# Nanobody variants against an EVE domain-containing protein

The target was an EVE domain-containing protein from a Dehalococcoidia bacterium.

Target sequence: MPRNYWMMITNLENFRVTRDLGFTVQGLNAHLQRKAQRIEPGDRILYYIGGKRYFAATATATSRYAEDPAPVWKKEGNNSPWAFKVNIQSQYILDENEFIDACQLAPRLEYVRKWAPEDWYIAFAQSKLHLLPKKDFMLIEEEIRKIRANGNGTKRRPKSHGAHRRRTGQPSG

Starting nanobody, numbered sequentially rather than by an antibody scheme: EVQLVESGGGVVQPGGSLRLSCVASRISVKDFASAWYRQTPGNQRDWLATILRSGSTKYADSVKGRFTVSRDNAKNTVYLQMNSLRPEDTALYYCRDAAGQYWGQGTLVTVSS

This is the structural model for those sequences.
Amino acid sequence: MPRNYWMMITNLENFRVTRDLGFTVQGLNAHLQRKAQRIEPGDRILYYIGGKRYFAATATATSRYAEDPAPVWKKEGNNSPWAFKVNIQSQYILDENEFIDACQLAPRLEYVRKWAPEDWYIAFAQSKLHLLPKKDFMLIEEEIRKIRANGNGTKRRPKSHGAHRRRTGQPSG
Amino acid sequence: EVQLVESGGGVVQPGGSLRLSCVASRISVKDFASAWYRQTPGNQRDWLATILRSGSTKYADSVKGRFTVSRDNAKNTVYLQMNSLRPEDTALYYCRDAAGQYWGQGTLVTVSS
Repeated sequence: MPRNYWMMITNLENFRVTRDLGFTVQGLNAHLQRKAQRIEPGDRILYYIGGKRYFAATATATSRYAEDPAPVWKKEGNNSPWAFKVNIQSQYILDENEFIDACQLAPRLEYVRKWAPEDWYIAFAQSKLHLLPKKDFMLIEEEIRKIRANGNGTKRRPKSHGAHRRRTGQPSG
Repeated sequence: EVQLVESGGGVVQPGGSLRLSCVASRISVKDFASAWYRQTPGNQRDWLATILRSGSTKYADSVKGRFTVSRDNAKNTVYLQMNSLRPEDTALYYCRDAAGQYWGQGTLVTVSS
């Protein structure tokens, strides 16, 4: 069955809410209803932290959308009610000091190939929820997986530590 | 099978207090966010409170300051402490996980003079 690969733009505060919920559910604003209707179980989701320009996590949708107006996520803008939710299961969740600078990966992505380098951030943030090419999703997820695999190894040295991971050269933009 | 069982409901006078319990089996309450809802006849369910995995809590304005959600991981139980109860708090109270995958059957709270 074909599946879609989505980018979800969030802010850091609401990413923390989703993580603190257990990464089992993601709220969607009412204005995203048309796109929420297109999400099917098995679709993949890449989390992008807007403003900060980080790739943070991957998940899989485990349900279609449903109405649930519980206001657990913080408002974005003046009147952006959280009208819908989709159930999810995380694949990889980076710690905040492990988030990948999206501009470091941008030269490798088909998605932004036609953009000038100073404009790559615009392509990433074009809408709160939008489709990605499968190849780009898989490339980004593999870089996330590499960081998580290194973080799950032996605890012989400090792990909160982007400096150490940068010294290993993974992932590189 | 995964079960959530609410208890602690009953009849209480206005101004009184009750503590509701939600005991989980076959899942651990430390691993997911839990929420309390209530429903009156003929109305939609109202969200009341959520406790996140970190222990952070969020409340509806109608109950803030009067209700407290908490969790005891050793007893695999989520609680709703309800103080300063009012007749309009009369409802069937439910617990659920935040994703809505598991619901309890509800426990009835009646506040009457």

All structures and binding outcomes here are computed predictions, not measurements.

## CDR2 and CDR3 at target D20, L21 and T24

L52F+A99P was examined first. Predicted binding was enhanced, and this variant became the incumbent. In CDR2, F52 kept leucine's packing against target D20 and L21 and also reached target V72, as a larger hydrophobic side chain might. In CDR3, P99 still lay against target T24 but lacked alanine's backbone hydrogen bonds to target K85 and N87. Binder F32 and W47 gained packing on target T24 and V72, respectively. The broader packing may have outweighed the lost bonds, though neither change was tested alone.

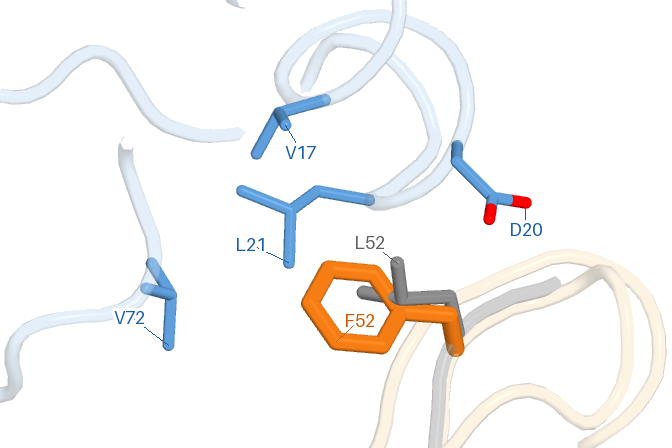
L52F near target D20, L21 and V72, with the old side chain gray, the new one orange and target residues blue. The close-ups each come from a single predicted structure, whose polar contacts are dashed; some don't hold up in repeat predictions, and the text doesn't count them.

Under T50S+P99V, the predicted interaction was strongly disfavoured. Binder T50 in CDR2 had only grazed target L21 and V72, while P99 had rested on target T24. Serine removed a methyl group and valine removed proline's backbone constraint, but the model found no reliable binding arrangement to show which mattered.

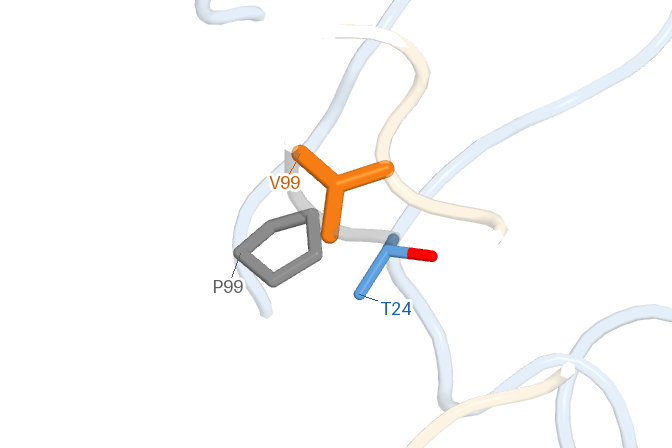
P99V beside target T24.

Variant F52L+S54Q behaved as a severely compromised binder in the model, with no dependable placement on the target. Binder F52 had packed against target D20, L21 and V72, and S54 had hydrogen-bonded to D20 through both backbone and side chain. Since the starting design had accommodated L52, the long glutamine replacing a compact serine was the likelier cause.

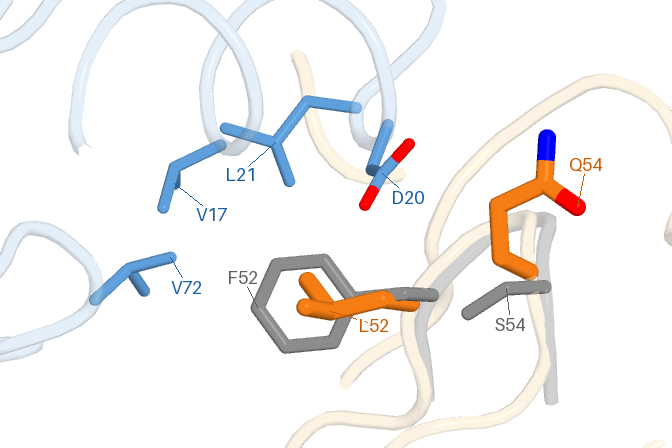
F52L+S54Q near target D20, L21 and V72.

## Polar and charged contacts

S54E+Q101N rendered the nanobody far weaker in predicted binding, and its position became uncertain. Glutamate replaced the serine bonded to target D20, so repulsion between the acids was plausible. In CDR3, Q101 had touched and hydrogen-bonded to target N87, which the shorter asparagine might not reach.

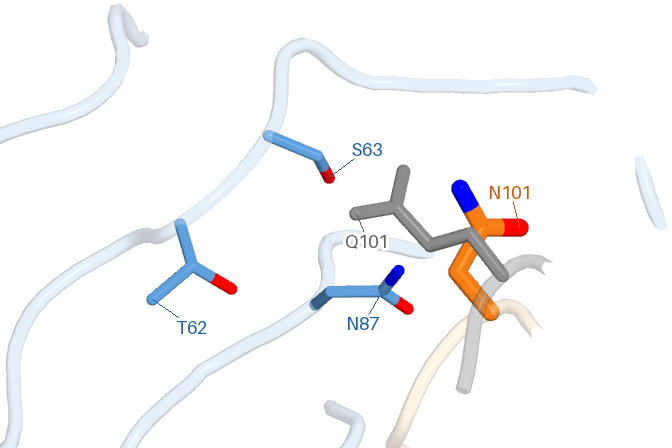
Q101N, overlaid on the earlier design's pose, near target T62, S63 and N87.

Predicted binding under K58V+R96D was greatly impaired, and no trustworthy complex emerged. K58 in CDR2 had lain against target V72, and R96 in CDR3 had formed a salt bridge with target D68. Valine shortened the first side chain, while aspartate reversed the second's charge and may have repelled D68.

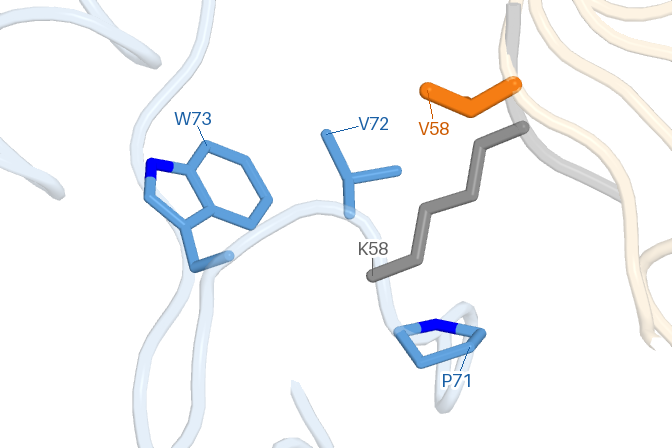
K58V near target P71, V72 and W73.

Next came R53L+S56R, both in CDR2. Predicted binding was enhanced, making this the incumbent. L53 gave up arginine's hydrogen bond to the backbone of target R19, but kept the packing on target D20, L21 and G22 and the backbone-to-backbone bond with D20. Its backbone also gained another hydrogen bond to D20. Whereas S56 had made no lasting contact, R56 formed a salt bridge with D20. Together, the changes seemed to put positive charge where this acid could use it.

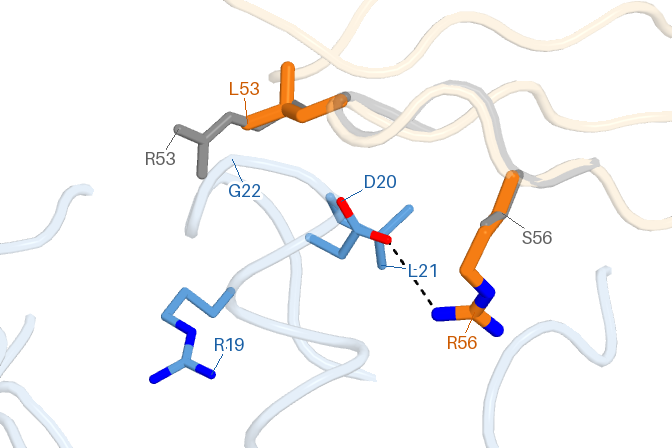
R53L+S56R near target R19, D20, L21 and G22.

## The D20 helix and the N87 strand

Under F52Y+P99A, the predicted interaction was disfavoured. Y52 still packed on target D20 and L21, but exchanged packing on target V72 for a hydrogen bond to its backbone. A99 kept the backbone bond to target N87 that P99 had by then acquired, and added contact with target T24. The contacts did not readily explain the decline, though partly burying a hydroxyl or loosening CDR3 could have carried a cost.

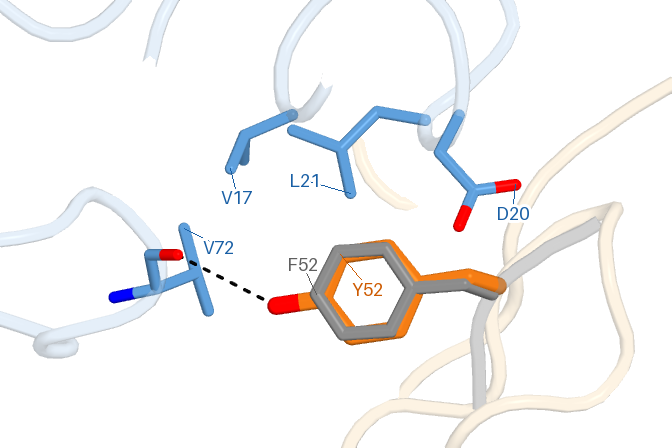
F52Y near target D20, L21 and V72.

Variant L53H+G100H behaved as a much poorer binder in the model, which could not place it with confidence. Binder L53 had packed along target D20, L21 and G22, while G100 in CDR3 had only brushed target N87. A polar ring may have fitted badly at 53, or the loop may have needed glycine's small size and flexibility at 100.

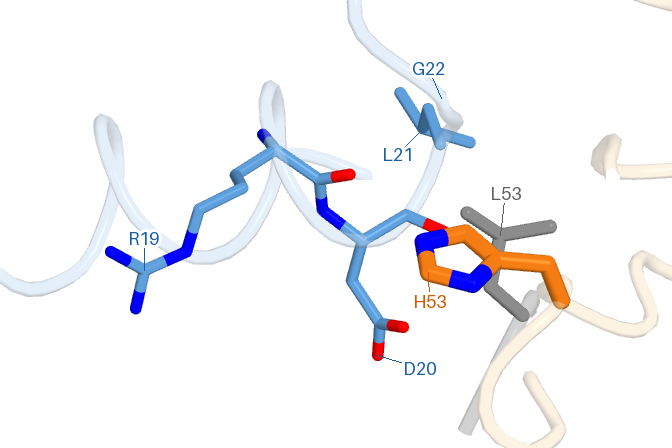
L53H, overlaid on the earlier design's pose, near target D20, L21 and G22.

L53F+Q101E rendered predicted binding far weaker, again without a reliable complex. Phenylalanine put a rigid ring where binder L53 had met target D20, L21 and G22. Glutamate added negative charge where binder Q101 now only skimmed target N87. Either bulk or charge could have been responsible.

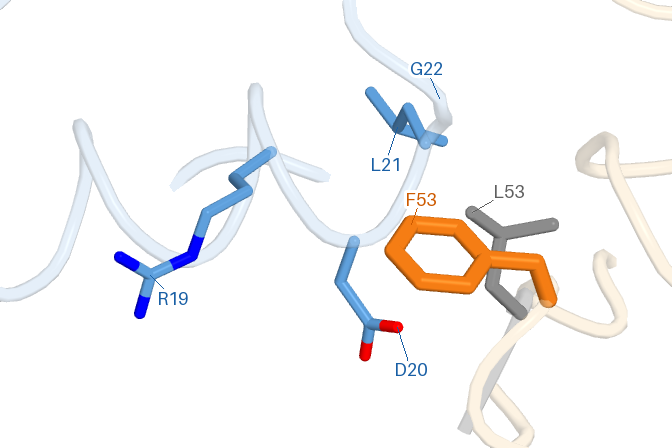
L53F, overlaid on the earlier design's pose, near target D20, L21 and G22.

Predicted binding under F32I+Q101R was greatly improved, and the variant became the incumbent. In CDR1, F32 had packed on target T24, whereas I32 made no persistent contact. R101, like the glutamine before it, hardly met target N87, although binder P99 gained packing there. These contacts did not account for so large a gain; the loops may simply have settled more favourably.

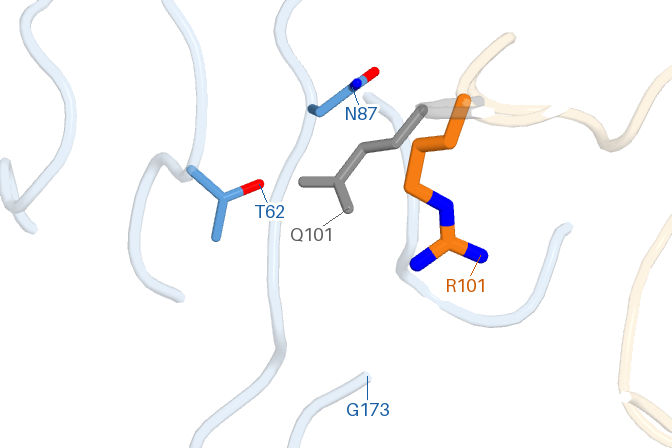
Q101R near target T62 and N87.

I32R+R56K was then examined. Predicted binding was sharply diminished. Binder R32 made glancing contact with target L21, where isoleucine had made none, and neighbouring A33 gained a backbone hydrogen bond to L21. K56 kept the positive charge but lost the salt bridge to target D20. Arginine's longer reach and broader bonding group may have mattered at 56, though the new charge at 32 could also have contributed.

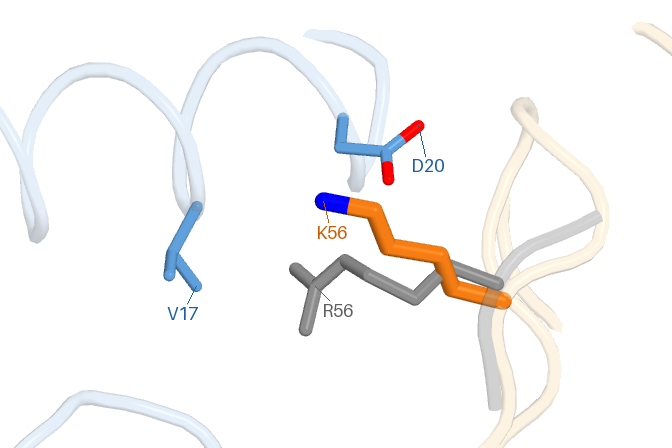
R56K near target V17 and D20.

## CDR2 and the D68–V72 loop

Under F52P+R96T, the predicted interaction was essentially unaffected, and the incumbent stayed. Binder F52 had been packing on target D20 and L21, whereas P52 touched only D20. T96 lost the salt bridge to target D68 and made no lasting contact in its place. Neither the aromatic ring nor that bridge was therefore indispensable in this combination, though the contacts did not reveal what compensated.

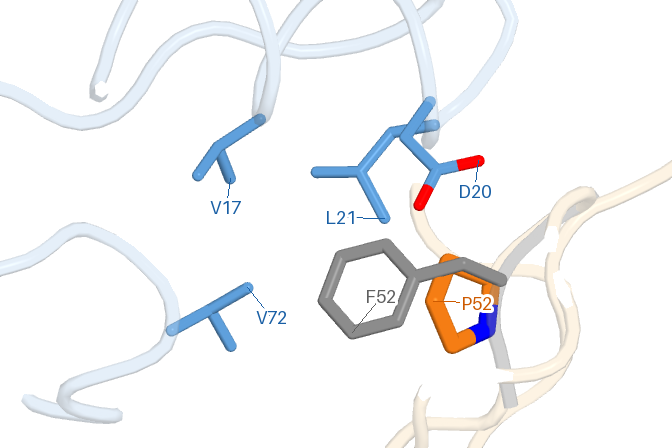
F52P near target D20, L21 and V72.

Variant L53R+K58L behaved as a severely compromised binder in the model. Binder R53 recovered the bond to the backbone of target R19, but lost packing on target L21 and one hydrogen bond to target D20. L58 still touched target V72 but could not make lysine's hydrogen bonds to the backbone of P71 and V72. Packing on V72 also passed from binder W47 to F52. Because earlier incumbents had carried R53, the loss of lysine's amino group was a plausible contributor.

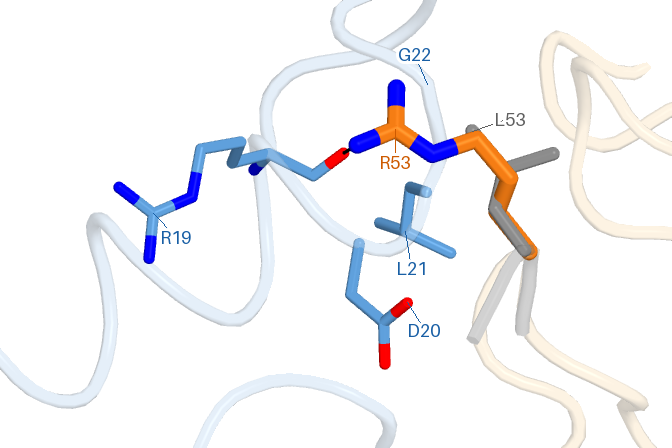
L53R near target R19, D20, L21 and G22.

S54Q+R96Q rendered the nanobody much weaker in predicted binding. Binder Q54 scarcely reached target D20, losing serine's hydrogen bonds, and Q96 lost the salt bridge to target D68. Binder L53 also lost a bond to D20, and P99 lost its hold on target N87. New packing by binder Y37 on D68 and F52 on target V72 did not make up for this. As the bridge had been dispensable in F52P+R96T, disruption around D20 seemed the likelier cause.

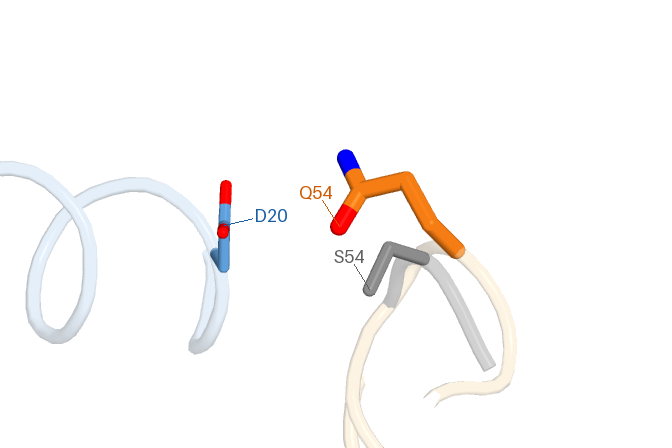
S54Q beside target D20.

Predicted binding under R96K+A98I was greatly impaired. In CDR3, K96 lost the bridge to target D68 and sat near the like-charged target K85. A98 had only brushed target L21, T24 and V25, whereas I98 packed on L21 and V25 and bonded to K85 through its backbone. Binder Y37 and F52 gained packing on target A70 and V72, but Y37 lost its hydrogen bond to D68 and P99 its packing on target N87. The added bulk may have shifted the loop, with charge repulsion adding to the cost.

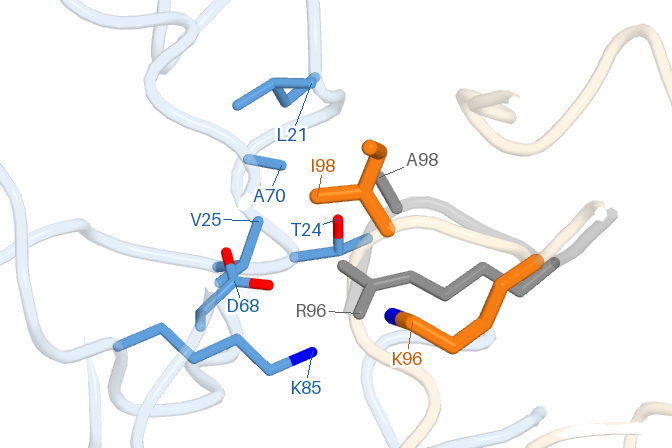
R96K+A98I near target L21, V25, D68 and K85.

## The assembled interface

The best design carried F32I+L52F+R53L+S56R+A99P+Q101R. It was predicted to bind far better than the start, with a confidently modelled interface.

Final sequence: EVQLVESGGGVVQPGGSLRLSCVASRISVKDIASAWYRQTPGNQRDWLATIFLSGRTKYADSVKGRFTVSRDNAKNTVYLQMNSLRPEDTALYYCRDAPGRYWGQGTLVTVSS

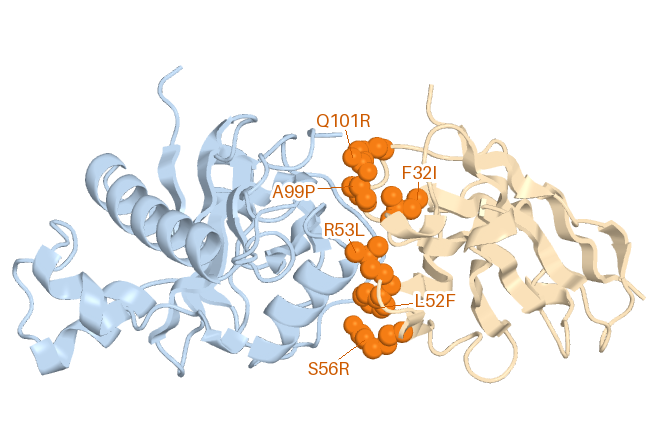
The final complex, with the target pale blue, the binder pale orange and side chains that differ from the start as orange spheres.

The predictions favoured a CDR2 closely fitted around target D20: leucine at 53 for packing and backbone bonds, small hydrogen-bonding serine at 54, and arginine at 56 for a salt bridge. Binder A33, F52 and L53 covered target L21 with nonpolar side chains.

On the target's D68–V72 loop, the favoured design used the framework aromatics Y37 and W47 for packing, with Y37 also bonding to D68 and K58 to the loop's backbone. Binder R96 paired with D68, although threonine was tolerated alongside P52. In CDR3, the predictions favoured proline at 99 against target T24 and N87. I32 and R101 were favoured as a pair despite little direct contact.

Changes to avoid, by these predictions, included longer or acidic side chains at 54, rings at 53, loss of lysine at 58, lysine at 56, aspartate or lysine at 96, and bulk at 98 or 100. Each was tried alongside another change, so these remain inferences.